Researcher: The target is a gluconokinase from an unclassified Rhizobium, and the binder is a 76-residue minibinder.

Target: MTQSDASKPIAINVMGVSGCGKTTVAEALAVALDADFIEGDALHPAENVAKMSRGEPLTDEDRVGWLESIGRALDSNLAKGRSTVTTCSALKKKYREALRQHAPDLIFVFLDISRETSFERVSHRPGHFMPASLVDSQFATLERPQAPERHVRVDGTSPVEEIVENVLQRIRML

Starting binder: MEEEFERNADRMMRDGKPPDQLQFLQDDMFFLARRGLKDPAERSALRGIYRLMARFFERKGEREAARFFEDLLRSL

In silico complex, binder last:
């Protein structure tokens, strides 16, 4: 089988640390599933954007509100019968729980990459090297999804086409 | 304005919760940079993130990291 079960729409969030390829994989998955694609960072409320411009870090409440917005967008599309793929790093279990609040059957596709691969991918600009401590903070935050969380873990260094095939096969077994 | 950035950087340094703040700031930074910065509000947000990051790493004593963000800020 190469397509999801069309009798029930599905919701997927592609997760992982910086450099794992979330957007590329999510777009490819959305095409393969004939699903909508929602980039989660595009759903930040205007006040969160304003806080960023003032140098005011987002609070835990701001982040939960943003994650709930993503969940509501998923719920809205599912109610219309449309499968949907979103992107959000979702590095902690509590963030994944917030996303599931409005989409309880949400599947997380975890693009697993090493610290070294993350560093290489985010540091590709000439003369601009991402600070190692910034990369380290991503991995310090990461709480890898585990059973019974609905998830599929894949090697984020694999070609996108192979990742998509792997995900489509394994979603059927959840 | 600059003093607000200094206070926020100090707060991040003292909170003992640095990975969460840095992780989300990184995600927002990469997203905004990839979009091509056509929206003034998004461009302003990206400047704010770069400035906050530069101040934070300066407080941490990581001068090369601070310069990385100062250079990004200047490229806007």
């Amino acid at each position: 089988m190469t397509q999801s079960d069309a009798s029930k729409p599905i919701a997927i969030n592609v997760m992982g640390v910086s450099g794992c390829g979330k957007t590329t994989v999510a777009e490819a998955l959305a095409v393969a599933l004939d699903a909508d694609f929602i980039e989660g960072d595009a759903l930040h409320p205007a006040e969160n954007v304003a806080k960023m411009s003032r140098g005011e870090p987002l609070t835990d409440e701001d982040r939960v509100g943003w994650l709930e917005s993503i969940g509501r967008a998923l719920d809205s599309n599912l109610a219309k019968g449309r499968s949907t793929v979103t992107t959000c790093s979702a590095l902690k279990k509590k963030y994944r729980e917030a996303l599931r609040q409005h989409a309880p059957d949400l599947i997380f596709v975890f693009l697993d990459i090493s610290r070294e691969t993350s560093f290489e991918r985010v540091s590709h600009r000439p003369g601009h090297f991402m600070p190692a401590s910034l990369v380290d903070s991503q991995f310090a935050t990461l709480e890898r999804p585990q059973a019974p969380e609905r998830h599929v873990r894949v090697d984020g260094t694999s070609p996108v086409e192979e990742i998509v095939e792997n995900v489509l096969q394994r979603i059927r077994m959840l | 304005m600059e003093e607000e950035f200094e206070r926020n950087a100090d707060r991040m340094m003292r909170d003992g919760k640095p990975p969460d703040q840095l992780q989300f700031l990184q995600d927002d930074m990469f997203f905004l940079a990839r979009r091509g910065l056509k929206d003034p509000a998004e461009r302003s947000a990206l400047r704010g993130i770069y400035r906050l990051m530069a101040r934070f790493f300066e407080r941490k004593g990581e001068r090369e990291a601070a310069r990385f963000f100062e250079d990004l800020l200047r490229s806007l």

Where is the site?

Modeller: It spans the target's helices and loops, including the regions around M52, R63, Y95 and H128 to T141. All structures and binding effects here are computed and would need confirming by experiment.

Researcher: For the first trial, rate L72→V as a change to the binder.

Modeller: Neutral for binding, most likely. This helix 4 position loses its contact with target H128, but binder F30 picks that residue up, perhaps compensating. L72 stays.

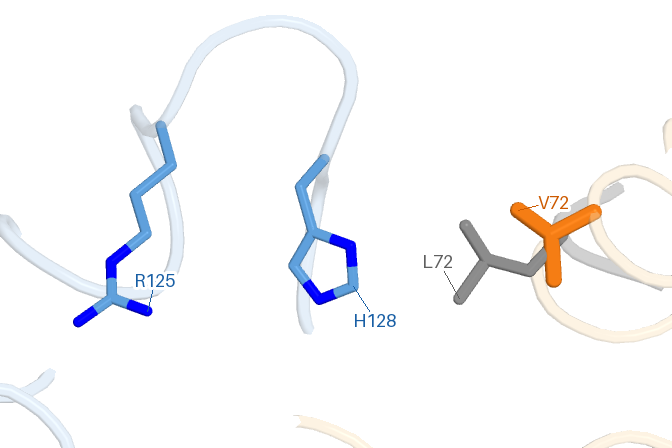
L72→V near target R125 and H128, with the old side chain gray, the new one orange and target residues blue. Dashes in these pictures mark polar contacts in a single prediction; some don't hold up in repeat predictions, and the text doesn't count them.

Researcher: Suppose L22→V is introduced. What happens to binding?

Modeller: It probably weakens. In helix 2, L22 rests against target L134 and S137. Valine yields no reliable pose, possibly because it is shorter and less suited to a helix.

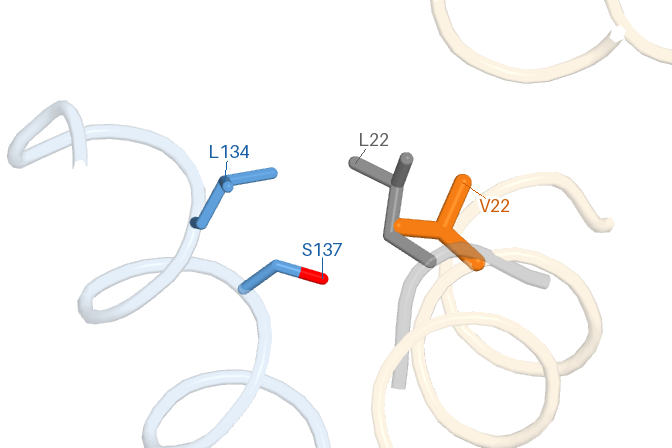
L22→V near target L134 and S137.

Researcher: What is your estimate for Q23→A?

Modeller: Binding strengthens greatly, by this estimate. Glutamine, in helix 2, hydrogen-bonds to target S89 and touches L91. Alanine gives those up, keeps the backbone bond to Q138 and adds one to S137. Binder D20 and D27 gain hydrogen bonds to target T141 and Q138, respectively, so a small side chain may let the helix settle better. This becomes the running best.

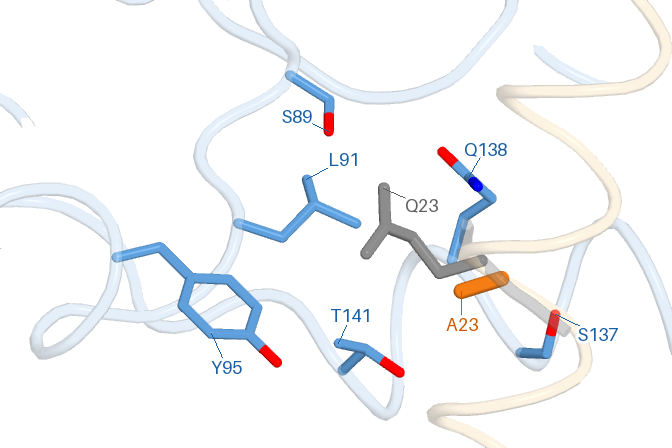
Q23→A near target S89, L91, S137, Q138 and T141.

Researcher: Does F24→H leave binding better or worse than the running best?

Modeller: Neither; predicted binding is about equal. Both rings lie against target R63 and Y95. Histidine loses target T141 but hydrogen-bonds to the other two, apparently an even trade. F24 stays.

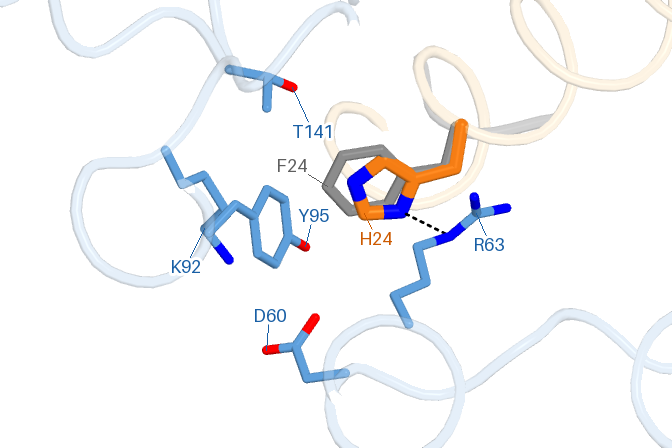
F24→H near target R63, Y95 and T141.

Researcher: Does A45→S compromise recognition?

Modeller: Yes, in the prediction. Both residues touch target M52 from helix 3, but alanine's backbone hydrogen bond to target S53 gives way to a serine bond with the V49 backbone. A polar group may suit this spot less well.

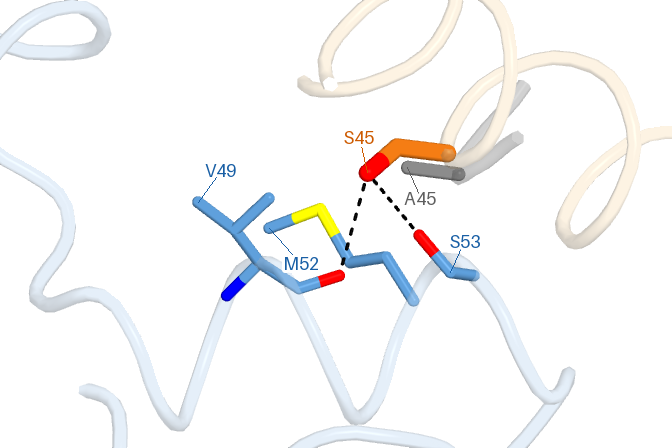
A45→S near target V49, M52 and S53.

Researcher: Help me understand the effect of F5→W.

Modeller: Predicted recognition is essentially the same. Either ring, in helix 1, leans on target R54 and G55, and the larger finds no new partner. F5 stays.

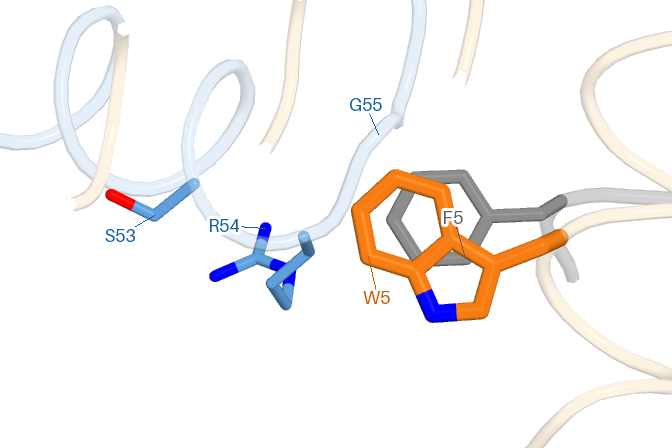
F5→W near target R54 and G55.

Researcher: Rate F69→V.

Modeller: Harmful to binding, most likely. Phenylalanine reaches from helix 4 to target L134. Valine, presumably too short, loses that hydrophobic contact.

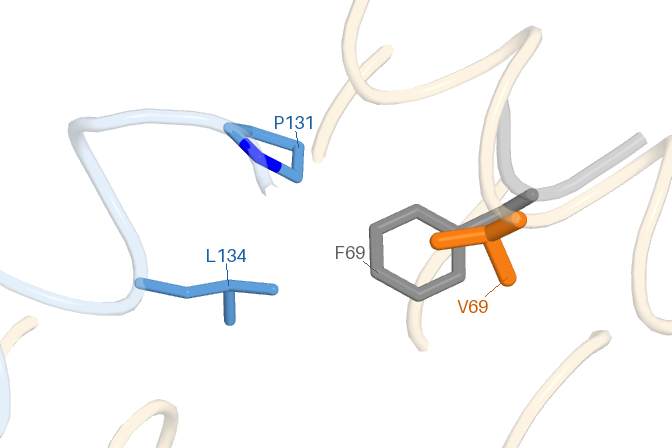
F69→V near target P131 and L134.

Researcher: Suppose the change is L22→N.

Modeller: Binding probably weakens severely. Leucine's packing against target L134 and S137 gives way to an uncertain pose. A polar amide seems a poor partner for the target's leucine.

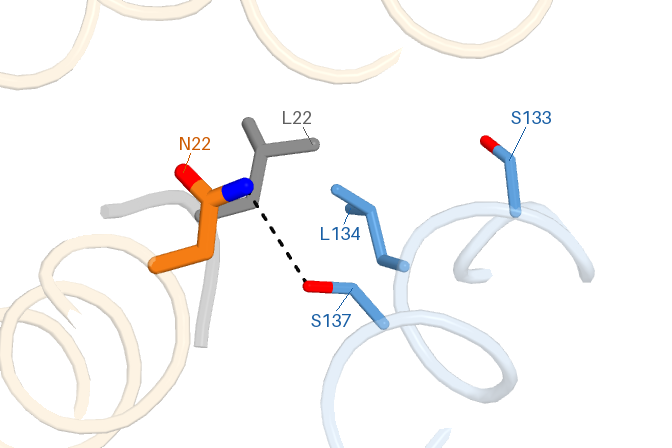
L22→N near target L134 and S137.

Researcher: Does A23→D strengthen, weaken or preserve binding?

Modeller: It weakens it greatly, by this estimate. Alanine nestles against target S137, Q138 and T141, whereas aspartate gives no dependable pose. Burying a charge there is probably costly.

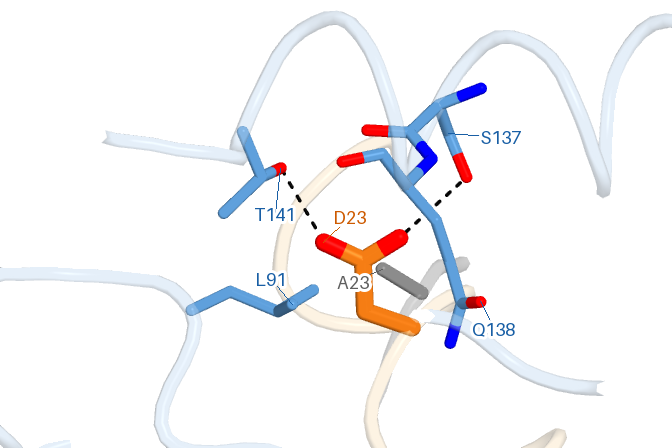
A23→D near target S137, Q138 and T141.

Researcher: Tell me how F24→Q + F69→E compares with the running best.

Modeller: Predicted binding is far worse, and the binder's placement becomes uncertain. The changes remove the ring against target R63, Y95 and T141 and the ring against L134. Since they come together, neither can be singled out.

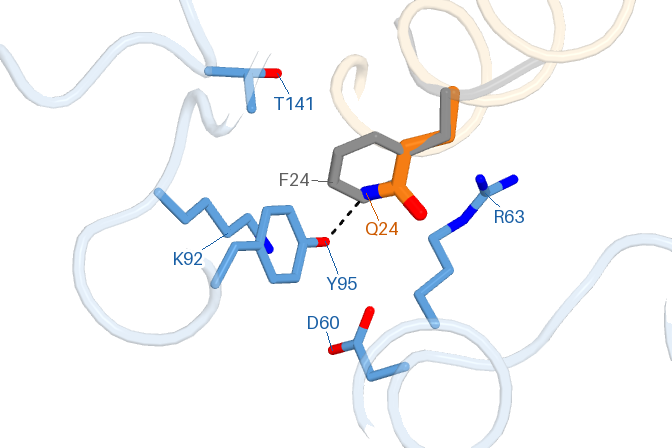
F24→Q near target R63, Y95 and T141.

Researcher: Does L22→P compromise recognition?

Modeller: Yes, severely, in the prediction, and no convincing pose emerges. Proline removes the leucine that meets target L134 and S137, and may also distort helix 2.

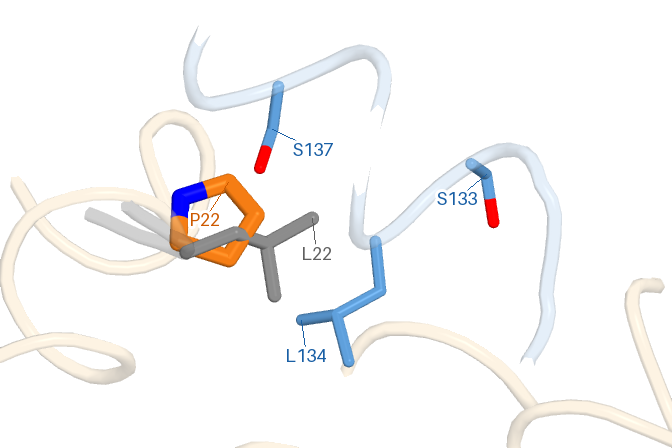
L22→P near target L134 and S137.

Researcher: How does A23→V affect recognition?

Modeller: It is predicted to suffer. Valine reaches target L91, but the backbone hydrogen bonds to S137 and Q138 disappear, as does binder D27's bond to Q138. Even modest bulk seems to unseat the helix.

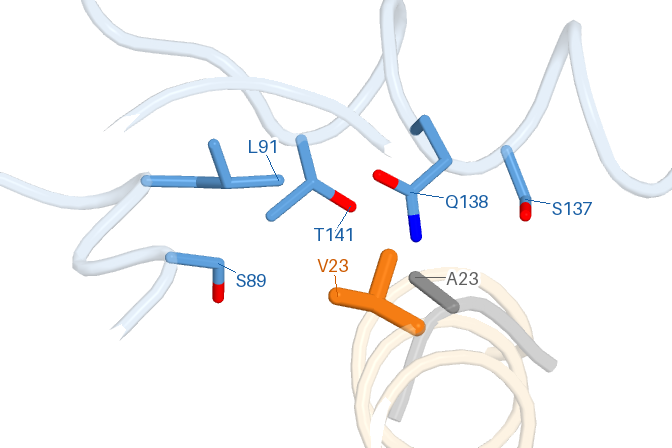
A23→V near target L91, S137, Q138 and T141.

Researcher: Rate D28→E.

Modeller: Beneficial to binding, most likely. This helix 2 position trades a salt bridge with target R63 for a hydrogen bond to H44, while remaining against M52 and near the like-charged D41. Binder F24 leaves target Y95 and T141 for H44, M52 and L58, and that repacking may contribute. This is now the running best.

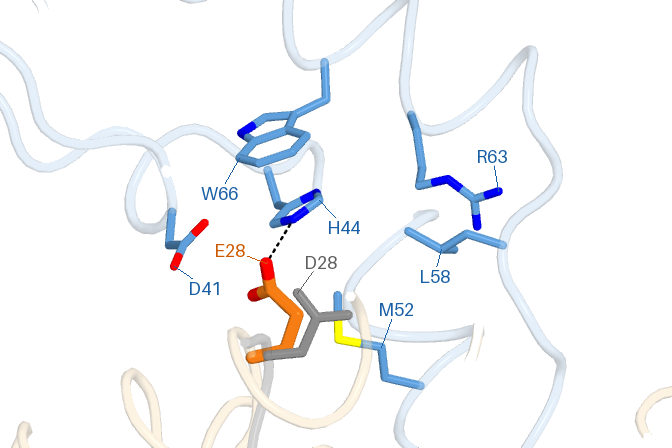
D28→E near target D41, H44, M52 and R63.

Researcher: Suppose P19→E is introduced.

Modeller: Binding probably weakens sharply. Proline, early in helix 2, touches target S137 and A140, and its backbone hydrogen-bonds to T141. Glutamate holds none of these, the binder shifts, and its D20 loses a salt bridge to target K92. Proline's rigid ring may help position the helix.

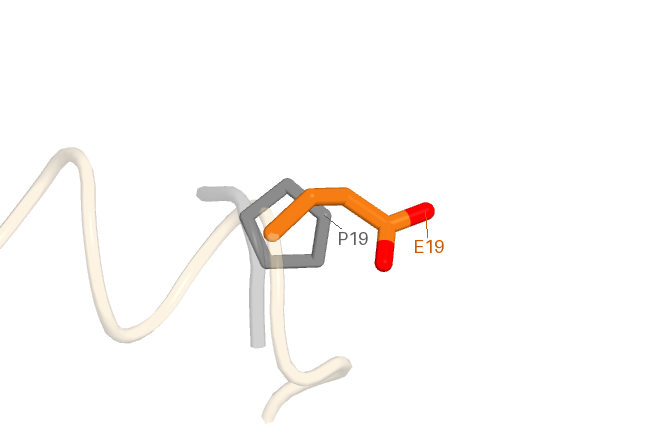
P19→E, with the old binder laid onto the new pose and no target residue close enough to draw.

Researcher: Your best estimate for D71→E?

Modeller: It preserves binding, by this estimate. Aspartate only grazes target H128 from helix 4, and glutamate makes no lasting contact, so little seems at stake. D71 stays.

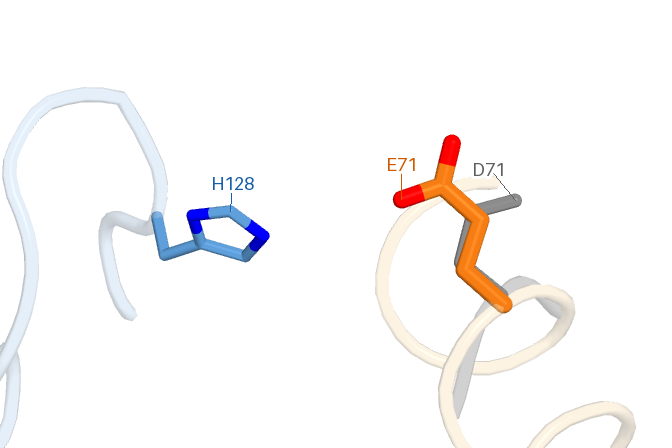
D71→E near target H128.

Researcher: Is binding better or worse with A23→F?

Modeller: Far worse, as modelled. The ring reaches target L91 and Y95, but the backbone bonds to S137 and Q138 vanish, and binder P19 and D20 lose their bonds to target T141. The bulk probably levers this end of the helix away.

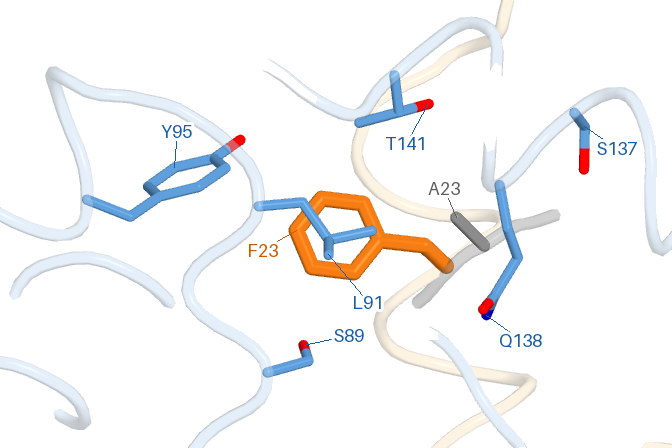
A23→F near target L91, Y95, S137, Q138 and T141.

Researcher: Does D20→E + S75→G compromise recognition?

Modeller: No, predicted recognition improves, and both changes are kept. In helix 2, glutamate retains the salt bridge to target K92, adds one to R63 and swaps a hydrogen bond with T141 for one with Y95, though it nears the like-charged D60. In helix 4, serine only brushes target R125, and glycine has no stable contact. Glutamate's reach is a plausible explanation, but neither change is tested alone.

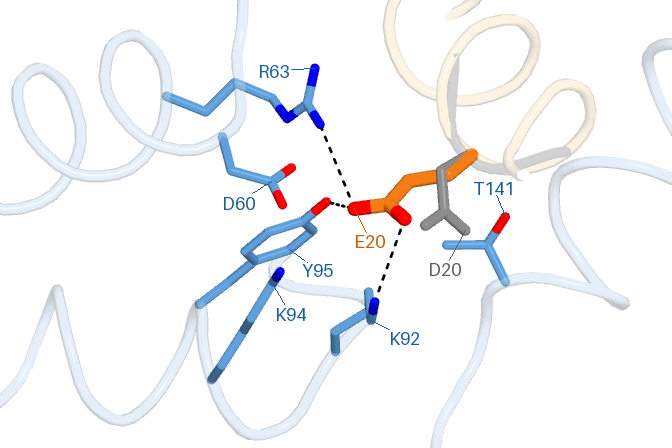
D20→E near target D60, R63, K92, Y95 and T141.

Researcher: Which design is best overall?

Modeller: The one carrying D20→E + Q23→A + D28→E + S75→G. Its interface is modelled with confidence, and its predicted binding far exceeds the starting binder's.

Final binder: MEEEFERNADRMMRDGKPPEQLAFLQDEMFFLARRGLKDPAERSALRGIYRLMARFFERKGEREAARFFEDLLRGL

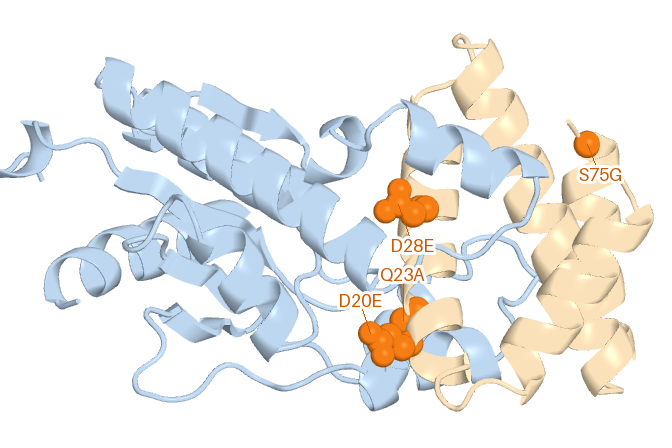
The final complex, with the target pale blue, the binder pale orange and changed side chains as orange spheres.

Researcher: What does this target want from a binder?

Modeller: The predictions favor an interface built on the binder's helix 2, with proline at 19, leucine at 22 against target L134, and a small alanine at 23 beside target Q138. They favor glutamate at 28, by target H44, and, less certainly, at 20, between target R63 and K92. Position 24 accepts phenylalanine or histidine. Elsewhere, they prefer alanine at 45 against target M52 and phenylalanine at 69 against target L134, while binder positions 5, 71 and 72 tolerate similar replacements.

Binder D27, F30, F31, R34 and F68 also line the interface, but are never varied. The predictions warn against bulk or negative charge at 23, glutamate at 19, valine, asparagine or proline at 22, and shortening the side chain at 69.